# Mutating an antibody Fv against a DUF2116 family protein

The binder covers a patch of β-strands and adjoining loops in the C-terminal half of its target, a DUF2116 family Zn-ribbon domain-containing protein from Allomuricauda alvinocaridis. This surface mixes aromatic and aliphatic side chains with charges of both signs. All structures and outcomes below come from a computational model and remain unverified by experiment.

Target sequence: MERHCLYCNEPIQGRSDKKFCDDQCRSSYNYNKNAGHSPLVRKIIGILKKNRKIIKELNHGTSGTTKVSREELLAKGFDFDYYTSIYQTRAGDAYFFCFEMGYLKLDNDKILLVVKDNHPLKERDG

Starting Fv, with heavy and light variable domains: VH: QVQLQESGPGLVAPSQSLSITCTVSGFSLEFSEVNWVRQPPGKGLEWLGMIDLRGRELYNSALKSRLSISKDNSKSQVFLKMNSLHTDDTARYYCARAFLPIIGYWGQGTTLTVSS VL: DIVLTQSPASLSASVGETVTITCRASGNVYGGLAWYQQKQGKSPQLLVYSASNLADGVPSRFSGSGSGTQYSLKINSLQPEDFGSYYCQHNYGKSATFGGGTKLEIK

This is the structural model for those sequences.
């Protein structure tokens, strides 16, 4: 009976209790088996968290909006390829969000920073 | 502190035009969407239209031919104009700030009475 | 265009009762639905946004729910200050429309 590696499915030579070609296949199998800890998933979550933090730090506007340049975001390490959601407005704008922190691309490489849940909080009745 | 305040003529004769000014403070009109909503006495809310941060306008399709919305960012003002008034246009007129995608801050409204 | 149908149009209830108001959309609004309260002589006040999120300062006895075309506002243990009118509103597509309203009156 021919035995195969549990990760790469290549034939295995050696002891009858051998399950992997080598330590690399065994490590890859165990890592993938723990899918919530995959390097790719953790990397993407890290990028999203960093993006969110950058927006939060730069967005000091009194109404939850601040205009910045694209270069300012990139200098902080912002990654425009990663976001959690998009909100399309009725008039055709697309806001990109990393969780609750978002942005809108404006003309001339400007970016409007926003907060998704920064709807005007009802002010206390005076 | 976000505020919107409507100012209008109060009483207008039929067939005339309405002009209402919404003066805003506590937020950047340049980066905000402002909506106009009216409410006839004892009736529900009716959306009239909006102007967005780029100056683009959307209108209630039933009223579009009579409506015009504009703004002046430097004065922090939004303007609503309505032509060919009827007594059915008697209502309280509100301006309100919308943000992603919620109309969250409302002015107190101004009453328009259309009567001969 | 998406039309919102609110029901009931009016409702009488006693303090302490639980009531539910429904809003049916003629097409999917993808959770982009808000609820407003309007007390007599006052401007509307936001209660719920994005179908189920309470606006700041809104008591926890209010809750919103729904998806697709069916949405509800539930008010547990009515208080005297809860009587007034309630409106649902969507902002999906090129228009914003309000439901016809529900007047909640003291029994």
């Amino acid at each position: 009976m021919e035995r195969h590696c549990l990760y790469c499915n290549e034939p295995i030579q050696g002891r009858s209790d051998k399950k992997f070609c080598d330590d690399q296949c065994r490590s890859s199998y165990n890592y993938n088996k723990n899918a919530g800890h995959s390097p790719l998933v953790r990397k993407i979550i890290g990028i999203l968290k960093k993006n969110r933090k950058i927006i939060k730090e730069l967005n000091h506007g009194t109404s939850g909006t601040t205009k910045v340049s694209r270069e300012e975001l990139l200098a902080k390490g912002f990654d425009f390829d990663y976001y959690t959601s998009i909100y399309q407005t009725r008039a055709g704008d697309a806001y990109f969000f990393c969780f609750e922190m978002g942005y809108l691309k404006l003309d001339n490489d400007k970016i409007l920073l926003v907060v998704k849940d920064n709807h005007p909080l009802k002010e206390r009745d005076g | 502190q976000v505020q919107l305040q409507e100012s209008g003529p109060g009483l207008v004769a039929p067939s005339q035009s309405l002009s209402i000014t919404c003066t805003v403070s506590g937020f950047s009109l340049e980066f905000s969407e402002v909506n106009w909503v009216r409410q006839p006495p004892g009736k529900g809310l009716e959306w009239l239209g909006m102007i967005d941060l780029r100056g683009r306008e959307l209108y209630n399709s039933a009223l579009k031919s009579r409506l015009s919305i504009s703004k002046d960012n430097s004065k922090s003002q939004v303007f609503l104009k309505m032509n060919s008034l009827h007594t059915d246009d008697t209502a309280r007129y509100y301006c309100a700030r919308a943000f992603l995608p919620i109309i969250g801050y409302w002015g107190q409204g101004t009453t328009l009475t259309v009567s001969s | 265009d998406i039309v919102l149908t609110q029901s009931p149009a009016s409702l009488s209830a006693s303090v302490g009762e639980t009531v539910t108001i429904t809003c049916r959309a003629s097409g999917n609004v993808y959770g982009g639905l808000a609820w407003y309260q309007q007390k007599q002589g006052k401007s509307p006040q936001l209660l719920v946004y994005s179908a189920s999120n309470l606006a700041d300062g809104v008591p926890s006895r209010f809750s919103g729910s729904g998806s697709g075309t069916q949405y509800s506002l539930k008010i547990n243990s009515l208080q005297p200050e809860d009587f007034g009118s309630y409106y649902c509103q969507h902002n999906y597509g090129k228009s914003a429309t309000f439901g016809g309203g529900t007047k909640l009156e003291i029994k």

Numbering runs sequentially along each chain, without an antibody numbering scheme. Binder residues are labelled heavy or light, and every round starts from the best design so far.

## 1. Heavy S28Q

Predicted affinity after heavy S28Q is essentially unchanged. The CDR-H1 serine only grazes target S63, while the longer glutamine hydrogen-bonds to target T65. That bond may merely replace one with water, and the mutation is not kept.

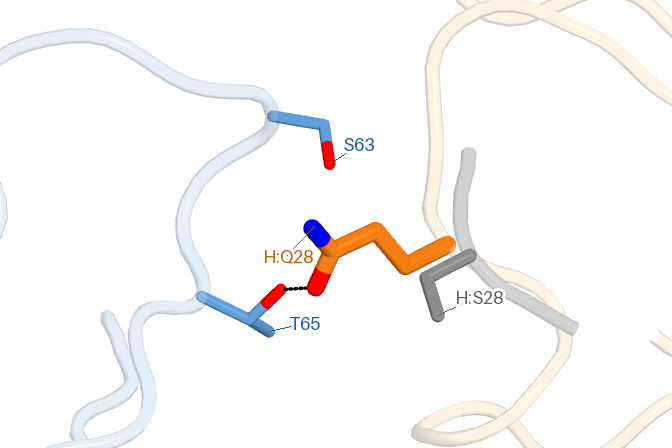
Heavy S28Q beside target S63 and T65, with the old side chain gray, the new one orange and target residues blue. These views use one predicted model apiece and draw its polar contacts as dashes; some don't hold up in repeat predictions, and the text doesn't count them.

## 2. Heavy L53V + heavy Y105W + light S95R

Relative to the best design so far, heavy L53V + heavy Y105W + light S95R makes the predicted interaction far weaker. Beforehand, heavy L53 rests on target L104, heavy Y105 lies against target P120, and light S95 skims target R90. The variant cannot be placed reliably. Shortening the leucine or bringing arginine near arginine could each hurt, but this round cannot separate the mutations. All are dropped.

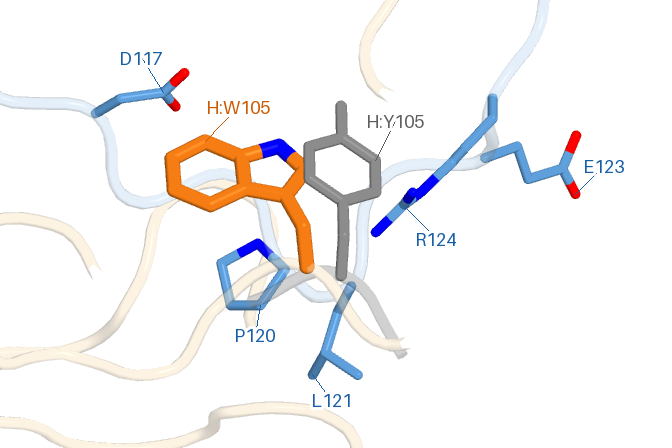
Heavy Y105W with target D117, P120, L121, E123 and R124.

## 3. Light S95T

Light S95T reads as a neutral mutation for predicted binding. Serine and threonine at this CDR-L3 position both make only slight contact with target R90. Elsewhere, light Y49 gains packing and a backbone hydrogen bond with target N118, and light D56 pairs with target K122, without net benefit. Serine stays.

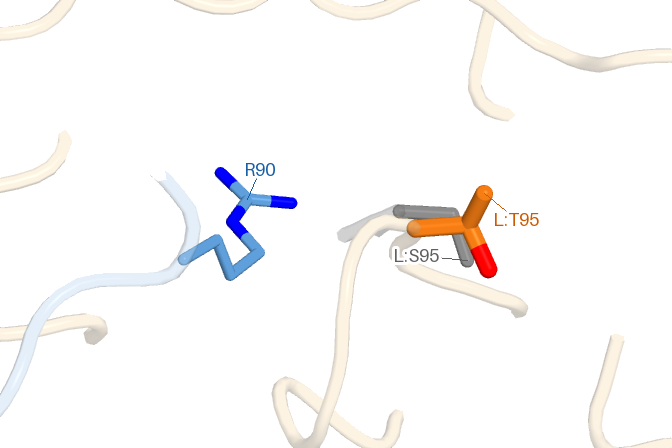
Light S95T near target R90.

## 4. Heavy E33D

The heavy E33D variant is predicted to bind more weakly than the best design so far. The CDR-H1 glutamate forms a salt bridge with target R90, whereas the aspartate variant has no dependable bound arrangement. Aspartate keeps the charge but is one methylene shorter, which suggests that reach matters here. Glutamate is retained.

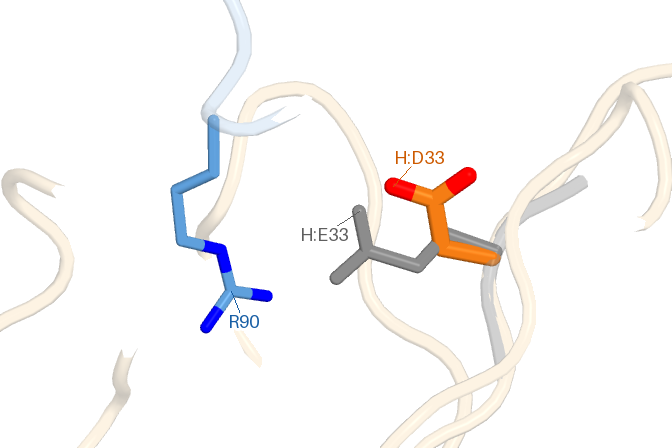
Heavy E33D and target R90.

## 5. Heavy L58K

Modelled affinity after heavy L58K is reduced. The CDR-H2 leucine packs against target R90, and with lysine the model cannot settle on a complex. Trading a nonpolar contact for a positive charge beside the arginine is a plausible cause. The mutation is discarded.

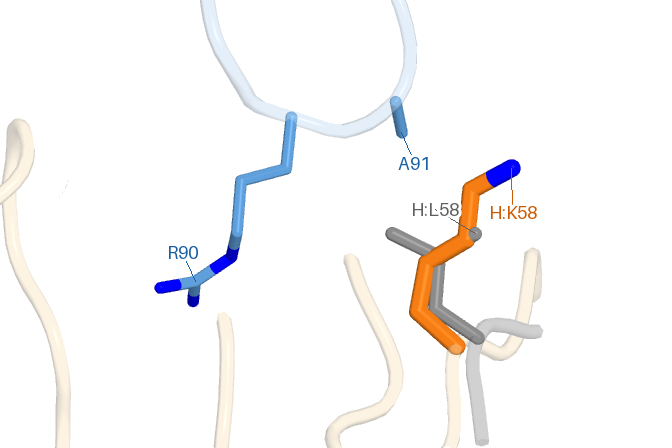
Heavy L58K with target R90 and A91.

## 6. Heavy I102T

Heavy I102T leaves the predicted interaction neither stronger nor weaker. Neither isoleucine nor threonine holds a persistent target contact from this CDR-H3 position, so the smaller, more polar residue apparently has little to disturb. Isoleucine remains.

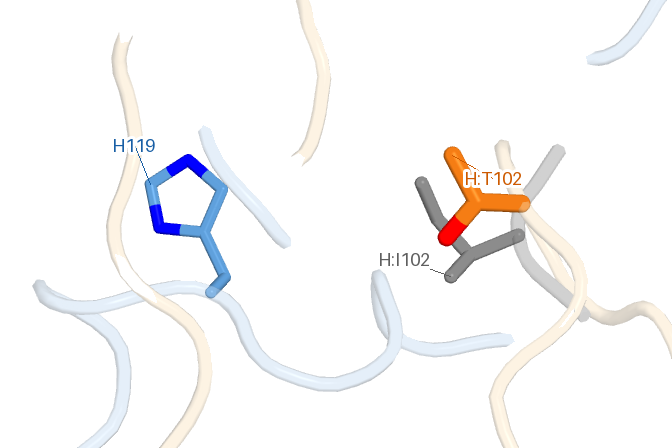
Heavy I102T shown with target H119.

## 7. Heavy L100D

Heavy L100D amounts to a large downgrade in predicted binding. The CDR-H3 leucine nestles among target Y87, Y95, F97 and V114, but the aspartate variant yields no trustworthy placement. A carboxylate is costly to strip of water and probably cannot replace leucine in this hydrophobic cluster. Leucine stays.

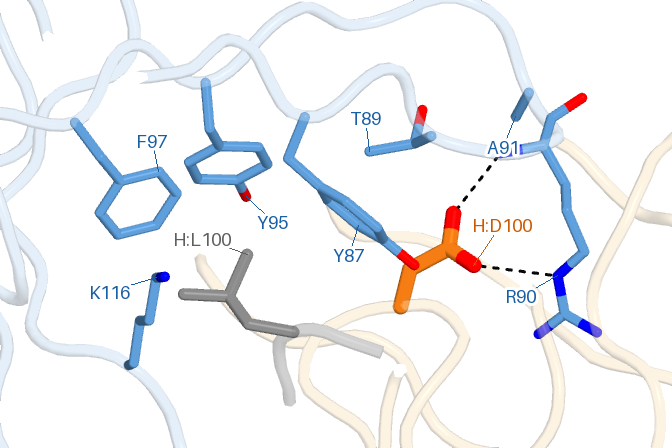
Heavy L100D among target Y87, T89, R90, A91, Y95, F97 and K116.

## 8. Heavy L58I + heavy Y105F + light A96V

For heavy L58I + heavy Y105F + light A96V, computed binding is on par with the best design so far. Heavy I58 preserves the packing against target R90 and adds target A91. Heavy F105 makes looser contact with target P120 than tyrosine does, and light V96, like alanine, only brushes target R90. Light Y49 also comes to rest on target N118. These conservative swaps appear tolerated as a set, but none is adopted.

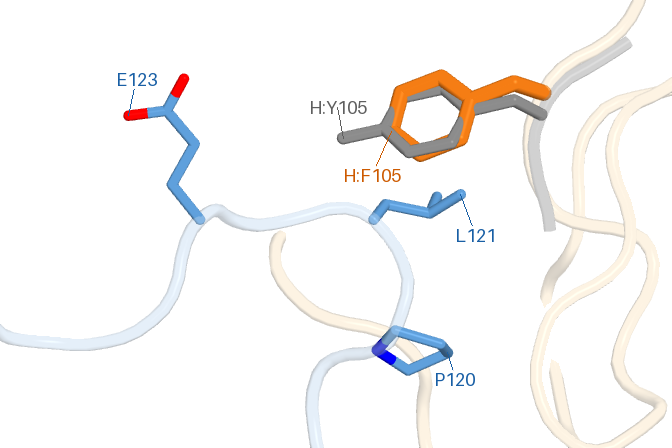
Heavy Y105F with target P120, L121 and E123.

## 9. Heavy Y105W

Expected affinity after heavy Y105W alone is about the same. The larger CDR-H3 ring exchanges contact with target P120 for target D117, H119 and R124, seemingly an even trade. The loss in round 2 therefore probably involves heavy L53V, light S95R or the combination. Tyrosine is kept.

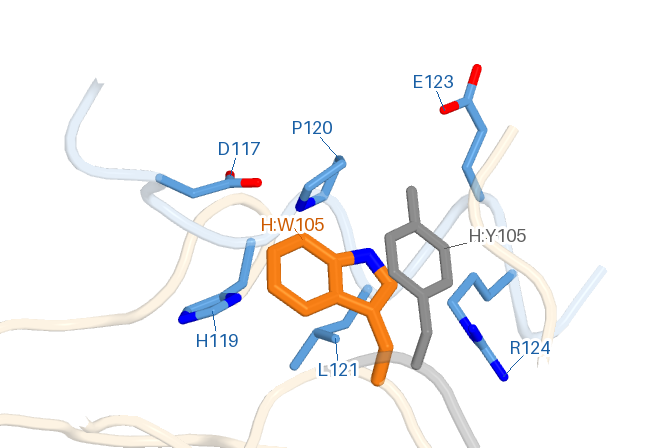
Heavy Y105W alongside target D117, H119, P120, L121, E123 and R124.

## 10. Heavy F31I

Compared with the best design so far, heavy F31I weakens the modelled interaction. The CDR-H1 phenylalanine lies against target K67 and L112, while the isoleucine variant's position on the target is uncertain. Both side chains are hydrophobic, so this spot may need the breadth of a flat ring. The mutation is set aside.

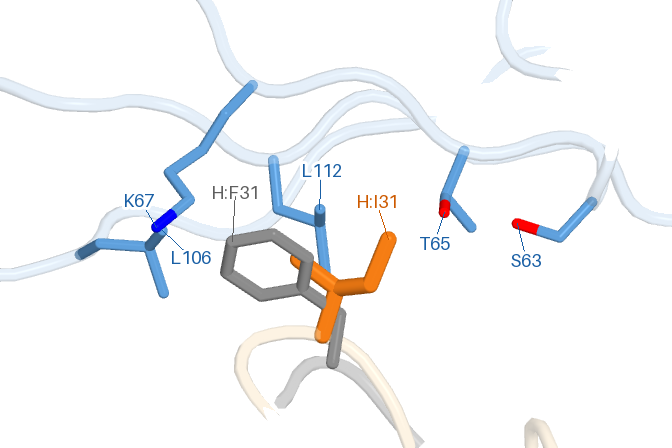
Heavy F31I with target S63, T65, K67, L106 and L112.

## 11. Heavy F31Y

Heavy F31Y counts as neutral for predicted binding. Tyrosine keeps the contact with target L112, though not the one with target K67. Together with round 10, this suggests that the aromatic ring matters and an added hydroxyl is tolerated. Phenylalanine stays.

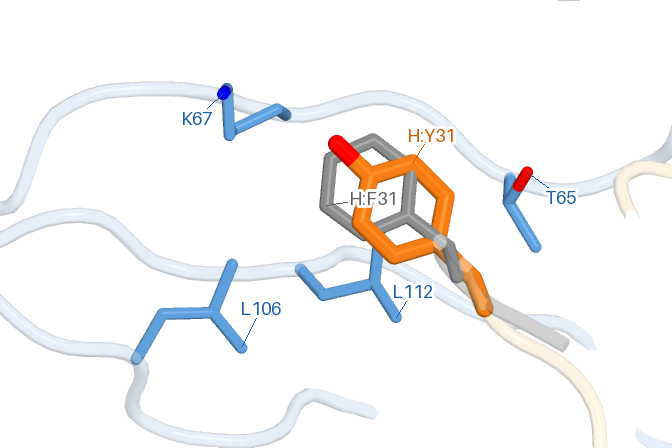
Heavy F31Y with target T65, K67, L106 and L112.

## 12. Heavy P101S

The heavy P101S variant is computed to bind more strongly than the best design so far. The CDR-H3 proline simply packs against target Y87. Serine hydrogen-bonds to target Y87 and R90 and also presses against the arginine, while the backbone of heavy L100 gains a hydrogen bond to target Y87. Replacing proline supplies a hydroxyl and frees the backbone, which may let the loop meet these polar groups. The mutation is carried forward.

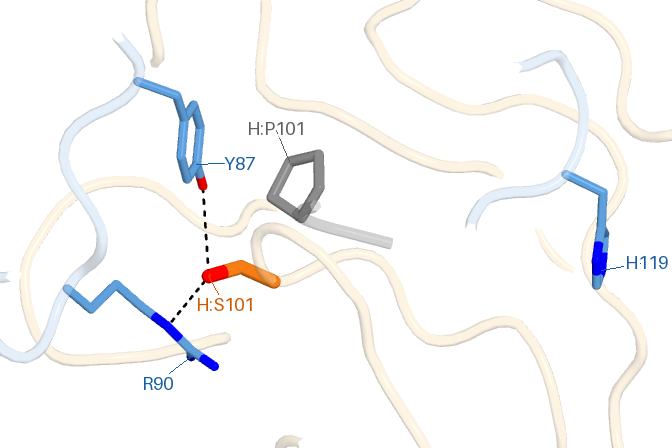
Heavy P101S with target Y87, R90 and H119.

## 13. Heavy E33T + heavy Y105F + light A55Y

Predicted affinity after heavy E33T + heavy Y105F + light A55Y is greatly reduced. Beforehand, heavy E33 pairs with target R90, heavy Y105 now rests on target H119, and light A55 grazes that histidine. No reliable complex emerges for the variant. Loss of the salt bridge is a likely contributor given round 4, although the bulky light Y55 is not tested alone. All are dropped.

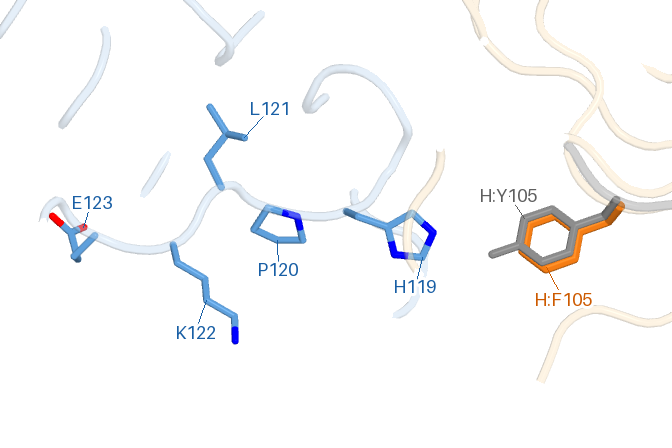
Heavy Y105F with target H119, P120, L121, K122 and E123.

## 14. Heavy I102K + light L54F + light G93T

Relative to the best design so far, heavy I102K + light L54F + light G93T makes the predicted interaction stronger. Heavy I102 only skims target P120, whereas lysine forms a salt bridge with target D117. In CDR-L2, light L54 brushes target N118, while phenylalanine lies against target R124. In CDR-L3, light G93 and T93 both make marginal contact with target R90.

The binder also shifts. Heavy E30 gains a salt bridge with target K67, while heavy N35 and S101 lose their hydrogen bonds to target R90, and the serine loses its packing there too. Better charge pairing may contribute, but no single mutation can be credited. All are carried forward.

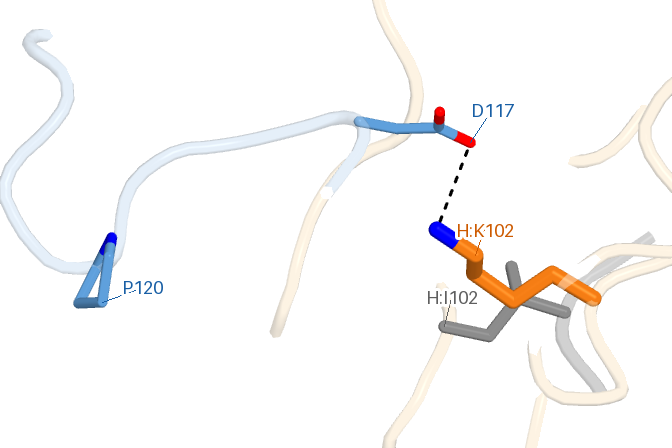
Heavy I102K with target D117 and P120.

## 15. Heavy L100F

Heavy L100F is a downgrade in modelled binding. Both residues make a backbone hydrogen bond to target Y87 and pack against target Y87, Y95 and F97, and phenylalanine also reaches target V114. The contacts do not explain the loss, though the rigid ring may fit less comfortably. Leucine is retained.

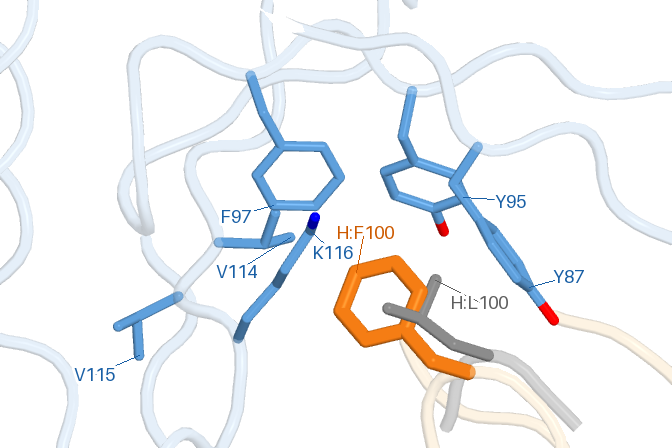
Heavy L100F among target Y87, Y95, F97, V114, V115 and K116.

## 16. Heavy S32F

For heavy S32F, predicted binding is stronger than that of the best design so far. The CDR-H1 serine has no lasting contact with the target, while phenylalanine settles against target S63 and T65. The ring probably covers surface that the small side chain leaves open. The mutation is kept.

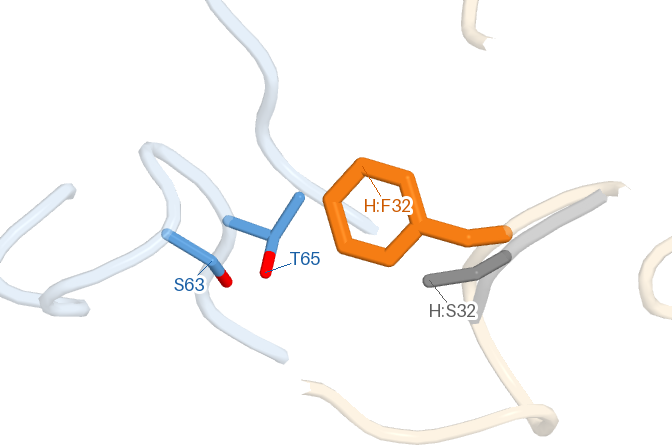
Heavy S32F with target S63 and T65.

## The resulting design

The overall best design carries heavy S32F + heavy P101S + heavy I102K + light L54F + light G93T. It is predicted to bind far better than the starting Fv, with moderate confidence in the modelled interface.

Final sequence: VH: QVQLQESGPGLVAPSQSLSITCTVSGFSLEFFEVNWVRQPPGKGLEWLGMIDLRGRELYNSALKSRLSISKDNSKSQVFLKMNSLHTDDTARYYCARAFLSKIGYWGQGTTLTVSS VL: DIVLTQSPASLSASVGETVTITCRASGNVYGGLAWYQQKQGKSPQLLVYSASNFADGVPSRFSGSGSGTQYSLKINSLQPEDFGSYYCQHNYTKSATFGGGTKLEIK

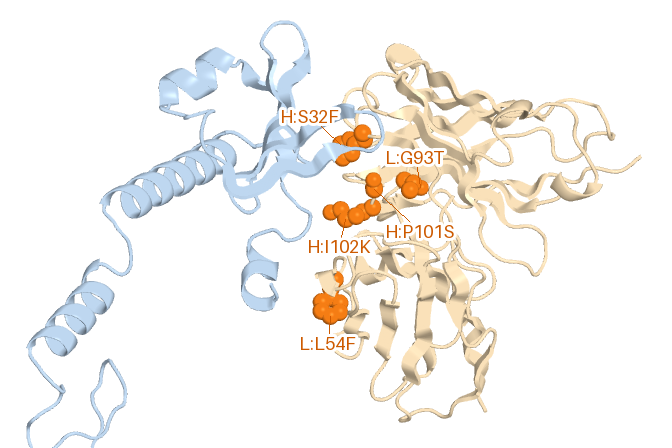
The whole final complex, with the target pale blue, the binder pale orange and side chains that differ from the start as orange spheres.

## What the predictions favor against this target

The heavy chain carries most of the interface. The predictions favor leucine at heavy 100 against target Y87, Y95 and F97, with heavy F99 covering target Y95 and V114. Serine is preferred to proline at heavy 101, where it hydrogen-bonds to target Y87. Aromatic rings suit heavy 31, over target L112, and heavy 32, over target S63 and T65.

Around this packing, the model favors complementary charges. Target R90 takes a glutamate at heavy 33 and an aliphatic neighbor at heavy 58, along with a hydrogen bond from the backbone of light T93. Heavy R54 and R56 pair with target D93, heavy K102 with target D117, and light D56 with target K122, while heavy L53 rests on target L104. The individual value of these last contacts is not isolated.

The predictions argue against aspartate or phenylalanine at heavy 100, isoleucine at heavy 31, shortening heavy E33, and lysine at heavy 58 beside target R90. The swaps tried at heavy 28 and 105, and threonine at light 95, offer no predicted gain.